# A nanobody against a HEAT repeat protein from Desulfotomaculum

The target, from a HEAT repeat domain-containing protein of an unclassified Desulfotomaculum: MNLTKHDQLLTLGKKLLESPWPMCDQIARQIYEMGGEEAKKVLLGGLKGKSHHIRLASIKMLTEFHDASLADYIKPFLDDPLYETRMQAKKSLAELTGEEISAS

The starting nanobody (VHH): QVQLVESGGGSVQAGGSLRLSCAASGSISRFNVMGWYRQAPGKQRELVAAISRDGGGYYADFVKGRFTISRDNAKNTVYLQMNSLKPEDTAVYYCKARKIIGPYPDDRIDYWGQGTQVTVSS

Modelled complex:
Amino acid sequence: MNLTKHDQLLTLGKKLLESPWPMCDQIARQIYEMGGEEAKKVLLGGLKGKSHHIRLASIKMLTEFHDASLADYIKPFLDDPLYETRMQAKKSLAELTGEEISAS
Amino acid sequence: QVQLVESGGGSVQAGGSLRLSCAASGSISRFNVMGWYRQAPGKQRELVAAISRDGGGYYADFVKGRFTISRDNAKNTVYLQMNSLKPEDTAVYYCKARKIIGPYPDDRIDYWGQGTQVTVSS
């Protein structure tokens, strides 16, 4: 189509899902910096990434929107098999909802 | 100095509705997230609902579909509409506001209201 924000975000979303660490962190940050509801939606797609690096990068950037409605998408990661992902999910939920970490 | 004042609590029969208000002594746009918590006798305080600056809302599982959080920036007030109330919703309800002042976990300032009693009779 054209070089719109929409087209750029779709391209970055595809690149995110294909990117190894640390490139996935850089791409997730670029998506976040473009901002808006479409950027949130693209990063929500990253939560389904094959690599835990992609999922972690997505959780971290989604947290920076400070949008409490995103908490529901992050809650399943409290039960993630990887320790780092569980700890990030706890931190992110506390930030998004204003609740204290872990003890909920 | 920030003050949060809750109102709208009271007694209601099961199935009824109440609307709680949390009025702030200044602009609520300065807070990253505001929320409602509740504490029943003998229980720990628990998050009920939260609302971010841009209006995104989060709800605990035990209230989904029944409660709605909203904000009115012009009135510096956050609301909790409570529908289909059950006896287990009986608790003191507290308003909380959080301001993020830096990048580290301890760079948060939390403000609490005094609470308002909600009692739901069978």
């Amino acid at each position: 189509m054209n070089l719109t924000k929409h087209d750029q975000l779709l391209t970055l979303g595809k690149k995110l899902l294909e990117s190894p660490w640390p490139m996935c962190d850089q791409i997730a940050r670029q998506i976040y910096e473009m901002g808006g509801e479409e950027a949130k939606k693209v990063l929500l797609g990253g939560l389904k990434g094959k690599s835990h690096h992609i999922r972690l990068a997505s959780i971290k950037m989604l947290t920076e929107f400070h949008d409490a409605s995103l908490a529901d998408y992050i809650k399943p990661f409290l039960d993630d098999p990887l320790y780092e992902t569980r700890m990030q999910a706890k931190k992110s939920l506390a930030e998004l909802t204003g609740e204290e970490i872990s003890a909920s | 100095q920030v003050q949060l004042v809750e109102s709208g609590g009271g007694s209601v029969q099961a199935g009824g509705s109440l609307r709680l208000s949390c009025a702030a002594s200044g602009s609520i746009s300065r807070f990253n997230v505001m929320g409602w918590y509740r504490q029943a006798p003998g229980k720990q305080r628990e998050l009920v609902a939260a609302i971010s600056r841009d209006g995104g809302g989060y709800y605990a599982d035990f209230v989904k579909g029944r409660f709605t959080i909203s904000r009115d920036n012009a009135k510096n007030t956050v609301y909790l509409q409570m529908n289909s109330l059950k006896p287990e919703d009986t608790a003191v309800y507290y308003c909380k506001a959080r301001k993020i002042i830096g990048p580290y976990p301890d760079d948060r300032i939390d403000y609490w209201g005094q609470g308002t009693q909600v009692t739901v009779s069978s």

The site spans two stretches of the target. One runs from the loop at H66 and D67 into a helix carrying A68, A71, D72 and K75. The other is a helix ending at T97, followed by a loop from G98 to E100. The nanobody meets the first mainly with CDR2, and the second with CDR3 and neighboring residues.

Every structure here, and every gain, loss or tie, is a computed estimate rather than a measurement. Numbering is sequential along each chain and follows no antibody scheme. Each trial is compared with the template, the best design so far.

## Across the three CDRs

Trial 1, S52T/R98L, is predicted to bind much more weakly, with no reliable placement on the target. In the template, S52 of CDR2 lies against target D67 and A68 and hydrogen bonds to the A68 backbone. R98 of CDR3 bonds to the backbone of target A94 and G98 and forms a salt bridge with E100. Threonine's extra methyl may crowd the first spot, and leucine cannot make arginine's polar contacts, so either could be responsible.

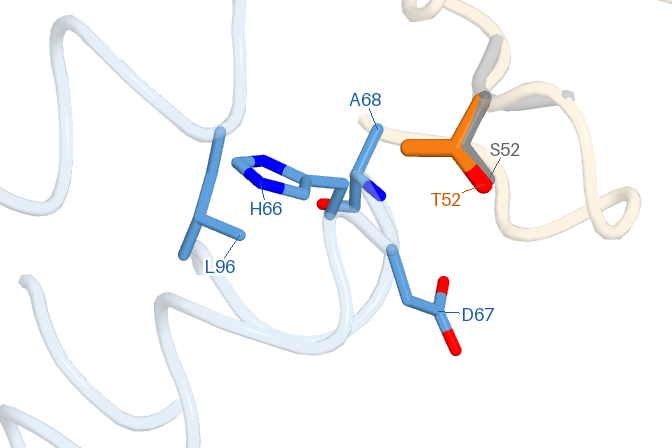
S52T laid onto the template's pose near target H66, D67, A68 and L96, with the old side chain gray, the new one orange and target residues blue. Dashes in these pictures mark polar contacts in a single prediction; the text follows the consensus of the predictions, so the two can differ.

In trial 2, the CDR2 pair I51T/Y59E is computed to be about neutral and is not kept. Position 51 grazes target A68 before and after, and the new glutamate only brushes target D72. Elsewhere, contacts with target H66 appear and the nanobody's R108 trades target E95 for E100, with no net benefit.

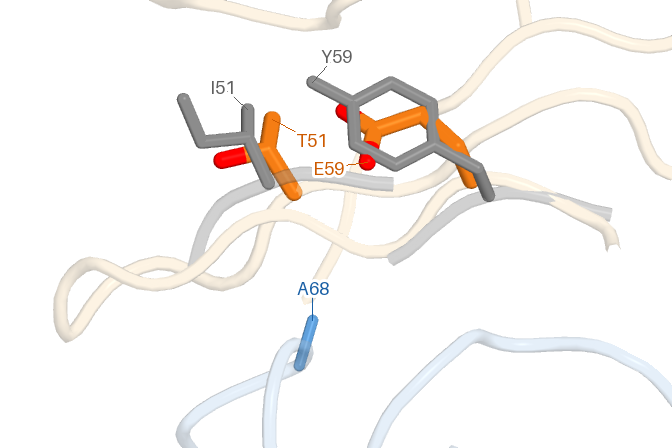
I51T/Y59E, with target A68.

Trial 3, R30S in CDR1, leaves predicted binding essentially unchanged, and the template stays. Neither side chain has a lasting contact with the target, which probably explains the indifference.

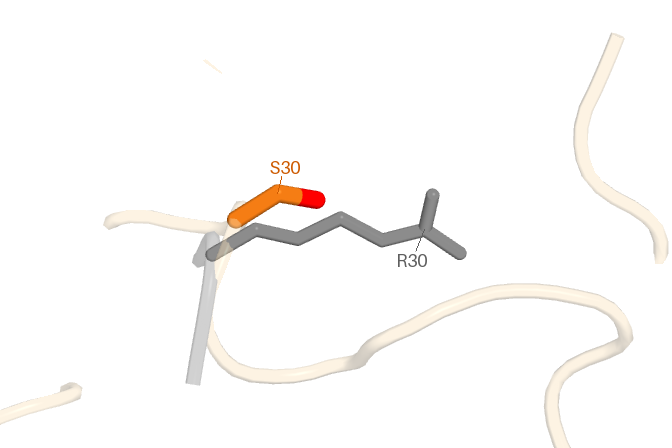
R30S, with no target residue close enough to draw.

## CDR3 and the target's G98 loop

Trial 4, K96N, is computed to be strongly unfavorable, leaving no dependable model of the complex. K96 of CDR3 donates a hydrogen bond to the backbone of target G98. Asparagine can donate too, but it is uncharged and probably too short to reach.

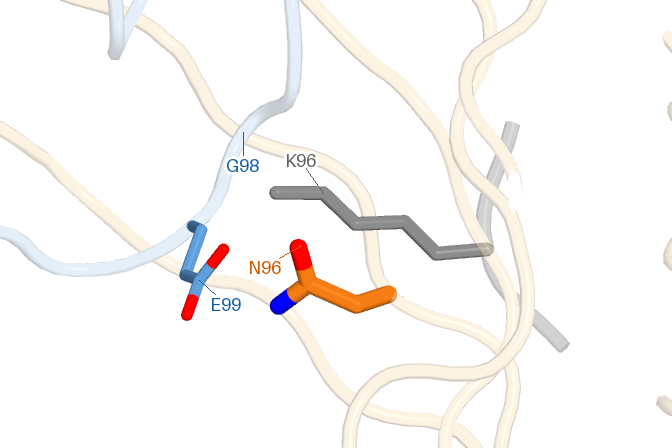
K96N, with target G98 and E99.

Trial 5, G56E/K96R, is also predicted to bind far more weakly, and its position is uncertain. Arginine keeps the charge at 96, but its broad tip may not fit where lysine meets the target backbone. Meanwhile G56 of CDR2 skims target D67, A68 and S69, where glutamate would add bulk and a like charge. This trial cannot tell us whether arginine alone is tolerated.

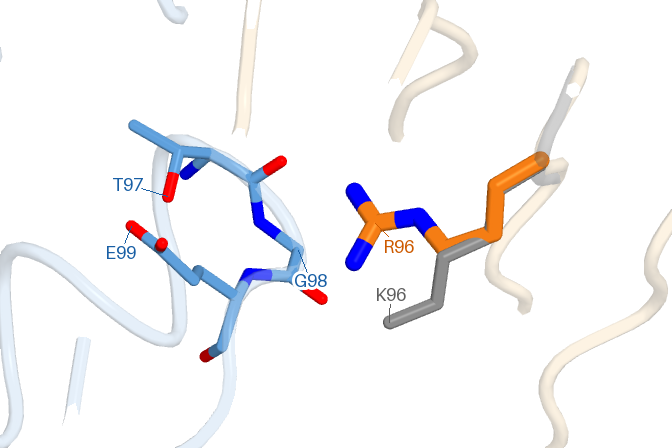
K96R laid onto the template's pose, with target T97, G98 and E99.

## CDR1 and CDR2 along the target's H66 to K75 stretch

Trial 6, N32L, is predicted to bind more tightly and becomes the template. In CDR1, the asparagine only grazes target H66, whereas leucine packs against it. A histidine ring offers a flat face to a nonpolar side chain, so the gain plausibly comes from covering that surface.

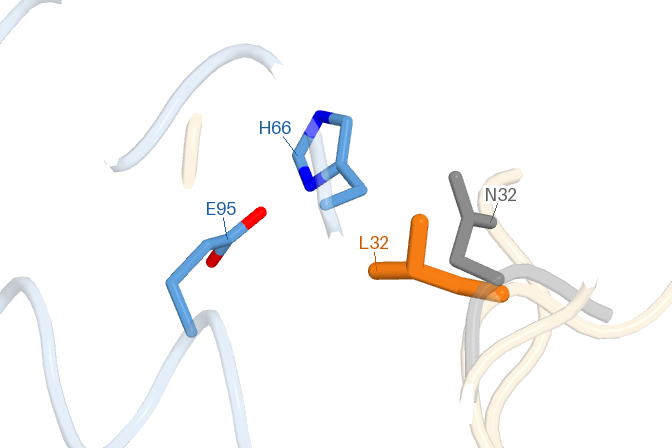
N32L, with target H66 and E95.

In trial 7, S52H/G56Q is computed to be highly unfavorable, with no convincing docked arrangement. Both changes put larger side chains where CDR2 runs close to target D67 and A68. Crowding is a reasonable guess, and histidine is unlikely to reproduce serine's short hydrogen bond to the backbone.

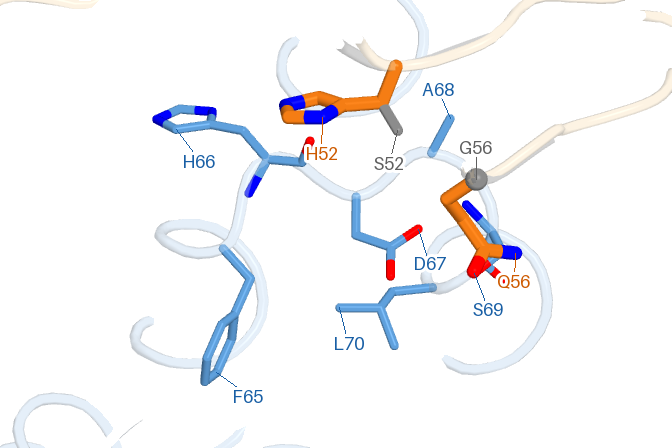
S52H/G56Q laid onto the template's pose, with target F65 through L70.

Trial 8, S52A/Y58S, is predicted to bind much more weakly and cannot be placed reliably. Alanine lacks the hydroxyl that serine offers target A68. Y58 of CDR2 lies across target A68, A71, D72, K75 and T97 and hydrogen bonds to K75, tying the two stretches together. Serine would leave most of that surface uncovered, though the two losses cannot be weighed separately.

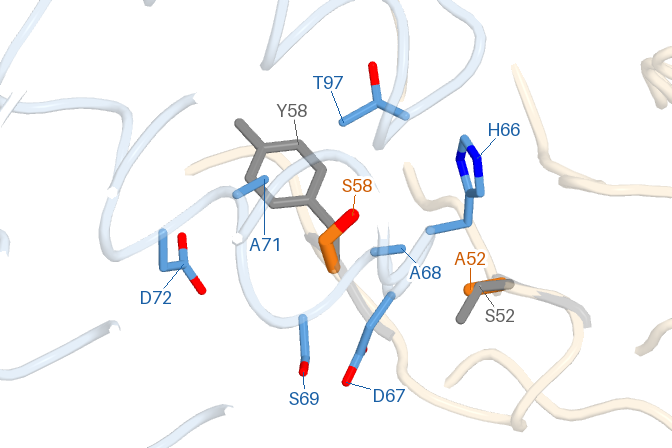
S52A/Y58S laid onto the template's pose, with target H66, D67, A68, S69, A71, D72 and T97.

## The CDR3 arginines and the middle of CDR2

For trial 9, R98G, the computed effect is strongly unfavorable, and the binding mode becomes uncertain. Glycine gives up the packing and backbone hydrogen bond at target G98, along with the salt bridge to E100, and may also loosen CDR3. As a lone change, it shows that the prediction depends on this arginine.

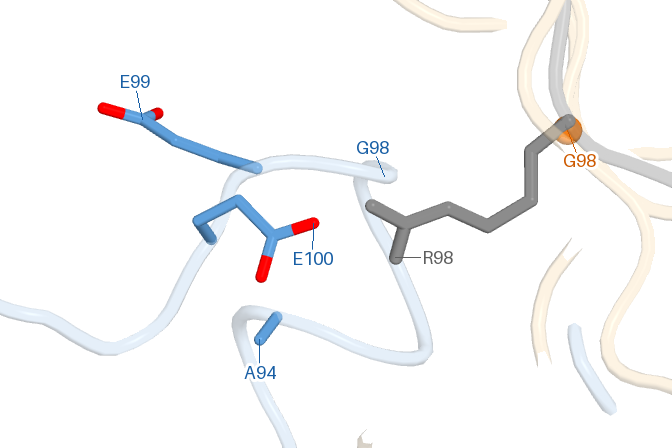
R98G, with target A94, G98, E99 and E100.

Trial 10, Y58I/R98Q, is predicted to bind far more weakly, again without a trustworthy complex. Isoleucine is hydrophobic but lacks tyrosine's flat ring and its hydroxyl for target K75. Glutamine can hydrogen bond but cannot form a salt bridge with target E100. Both may contribute.

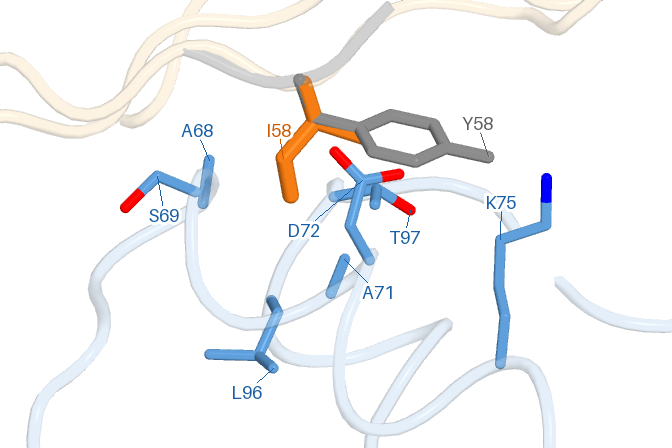
Y58I laid onto the template's pose, with target A68, S69, A71, D72, K75, L96 and T97.

G56Y/Y58I, in trial 11, is computed to be very unfavorable and yields no settled placement. A tyrosine at 56 evidently does not make up for the one removed from 58. It may even add a clash with target D67 to S69, which the glycine just skirts.

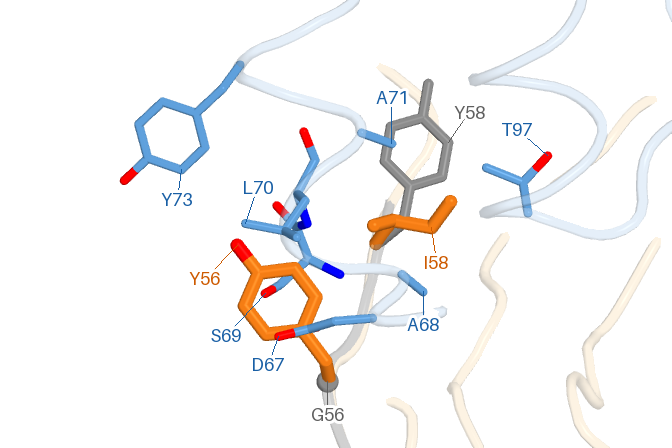
G56Y/Y58I laid onto the template's pose, with target D67 through A71, Y73 and T97.

In trial 12, Y58N/R108H is predicted to bind much more weakly, with its orientation in doubt. Asparagine is too small to cover the target helix as tyrosine does. Histidine, shorter and mostly neutral, is a poor substitute in the salt bridge between R108 of CDR3 and target E95. The cost could lie at either position.

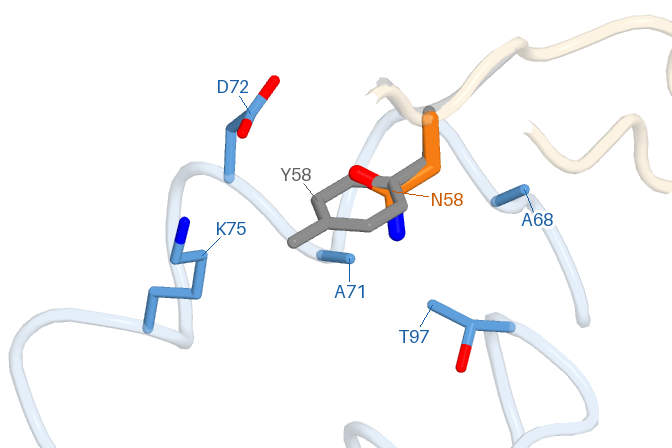
Y58N laid onto the template's pose, with target A68, A71, D72, K75 and T97.

Trial 13, I51Y/R108S, is computed to be strongly unfavorable, and no reliable complex emerges. Serine cannot make the salt bridge to target E95, while a bulky ring at 51, which only brushes target A68, might distort CDR2. R108 shifted partners without penalty in trial 2, so E95 itself need not be the explanation.

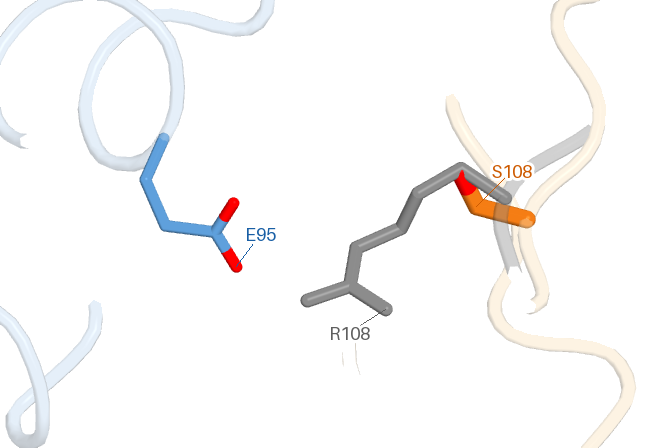
R108S laid onto the template's pose, with target E95.

## The CDR2 turn and its neighbors

Trial 14, G56M/G57D, is predicted to bind far more weakly and has no well-defined position. Both glycines sit in the CDR2 turn, in light contact with target A68 and S69. Replacing them may strain or crowd the turn, and aspartate adds negative charge to an already acidic neighborhood.

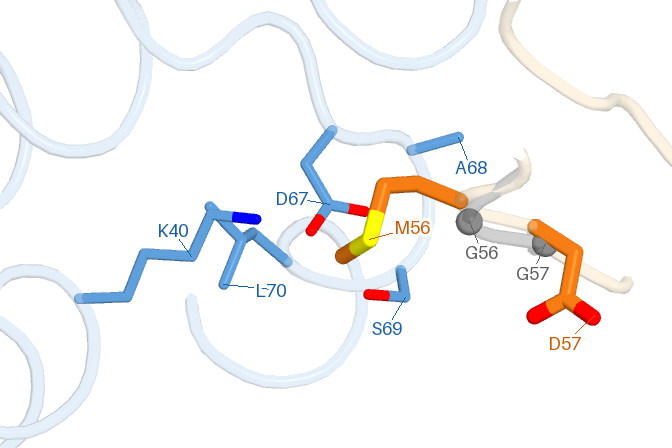
G56M/G57D laid onto the template's pose, with target K40, D67, A68, S69 and L70.

The V33A/G57R pair of trial 15 is computed to be highly unfavorable, leaving the docking unresolved. V33 of CDR1 packs against target T97, and alanine would probably leave a gap there. A long arginine beside target A68 and S69 could be a separate problem.

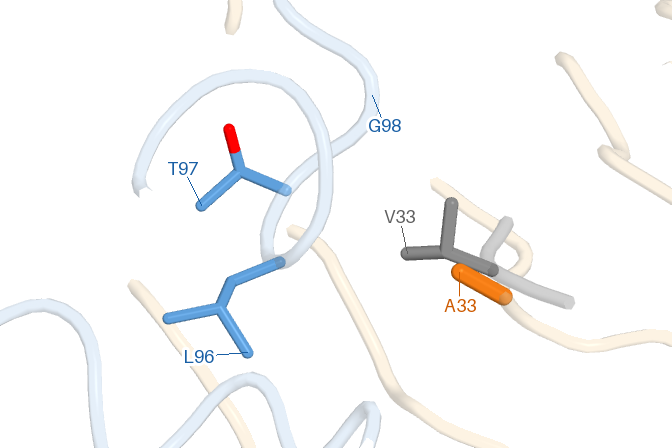
V33A, with target L96, T97 and G98.

Trial 16, G57T/I101T, is predicted to bind more tightly, and both changes enter the template. The contacts do not explain why: position 57 still only brushes target A68 and S69, and position 101 in CDR3 makes no persistent contact either way. Neither change can take the credit alone, but position 57 need not be glycine.

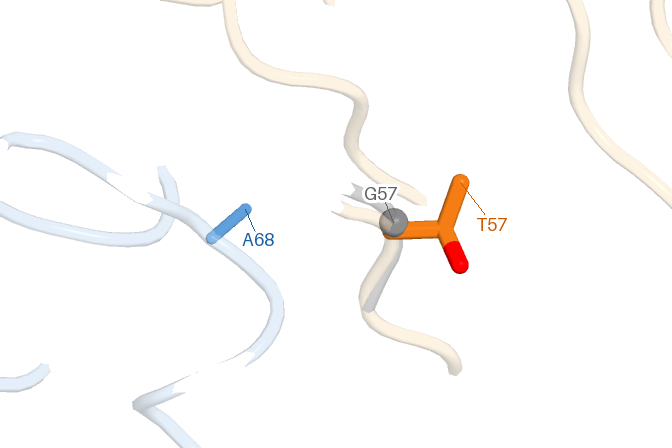
G57T, with target A68.

In trial 17, D54N/Y104R is computed to be favorable and is carried forward. D54 of CDR2 sits near the like-charged target D67, whereas asparagine packs against it and forms a hydrogen bond. Swapping repulsion for a bond is an appealing explanation. However, R104 in CDR3, though as far from steady contact as the tyrosine it replaces, adds positive charge and may also help.

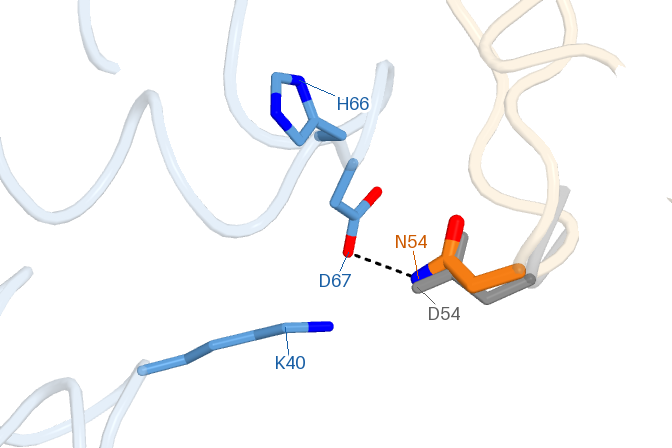
D54N, with target K40, H66 and D67.

Trial 18, G56S/Y58F, is predicted to bind much more weakly, although the complex can still be modelled. Phenylalanine keeps the ring's packing but loses the hydrogen bond to target K75. S56 packs against and bonds to target D67, while the nanobody's N54 loses those same contacts. New contacts from its Y37 to target E99 and its R98 to target A94 do not compensate. Either the missing hydroxyl or a rearranged turn could account for the loss.

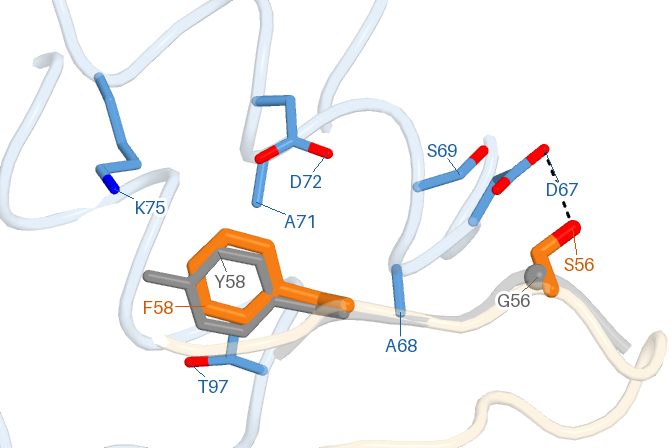
G56S/Y58F, with target D67, A68, S69, A71, D72, K75 and T97.

## What this target wants

The best design is the template from trial 17, carrying N32L/D54N/G57T/I101T/Y104R. It is predicted to bind far more tightly than the starting nanobody, with a confidently modelled interface.

Its sequence: QVQLVESGGGSVQAGGSLRLSCAASGSISRFLVMGWYRQAPGKQRELVAAISRNGGTYYADFVKGRFTISRDNAKNTVYLQMNSLKPEDTAVYYCKARKITGPRPDDRIDYWGQGTQVTVSS

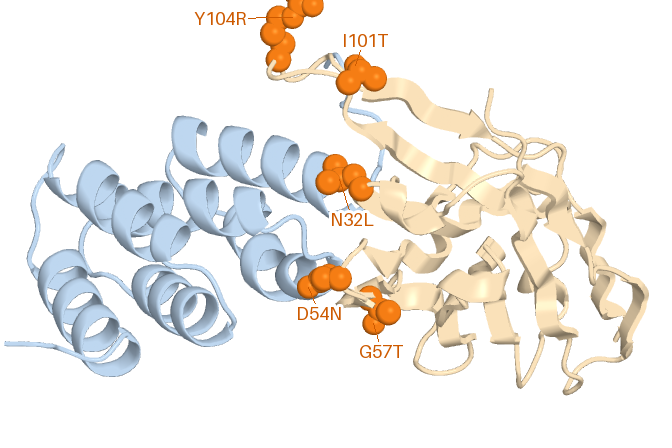
The final complex, with the target pale blue, the nanobody pale orange and side chains that differ from the start as orange spheres.

The predictions favor long, positive side chains facing the target's G98 loop. K96 and R98 of the nanobody both hydrogen bond to its backbone, and single changes at each give the clearest evidence of their importance. Alongside them, the nanobody's Y37 bonds to the same backbone, R108 pairs with target E95, and V33, L47 and A50 provide compact nonpolar packing around target T97.

On the other stretch, the models favor tyrosine at nanobody position 58, with its ring across the helix and its hydroxyl at target K75, which also pairs with the framework's D61. They favor a small serine at 52 and glycine at 56. Every variant at 52, 56 or 58 fares much worse, though always with a second change present.

The computed gains come at the edges: leucine at 32 against target H66 and, each as part of a pair, a neutral amide at 54 beside target D67 and threonine at 57. The predictions argue against adding bulk at 52 or 56, placing negative charge near target D67, or shortening the side chains that reach the G98 loop.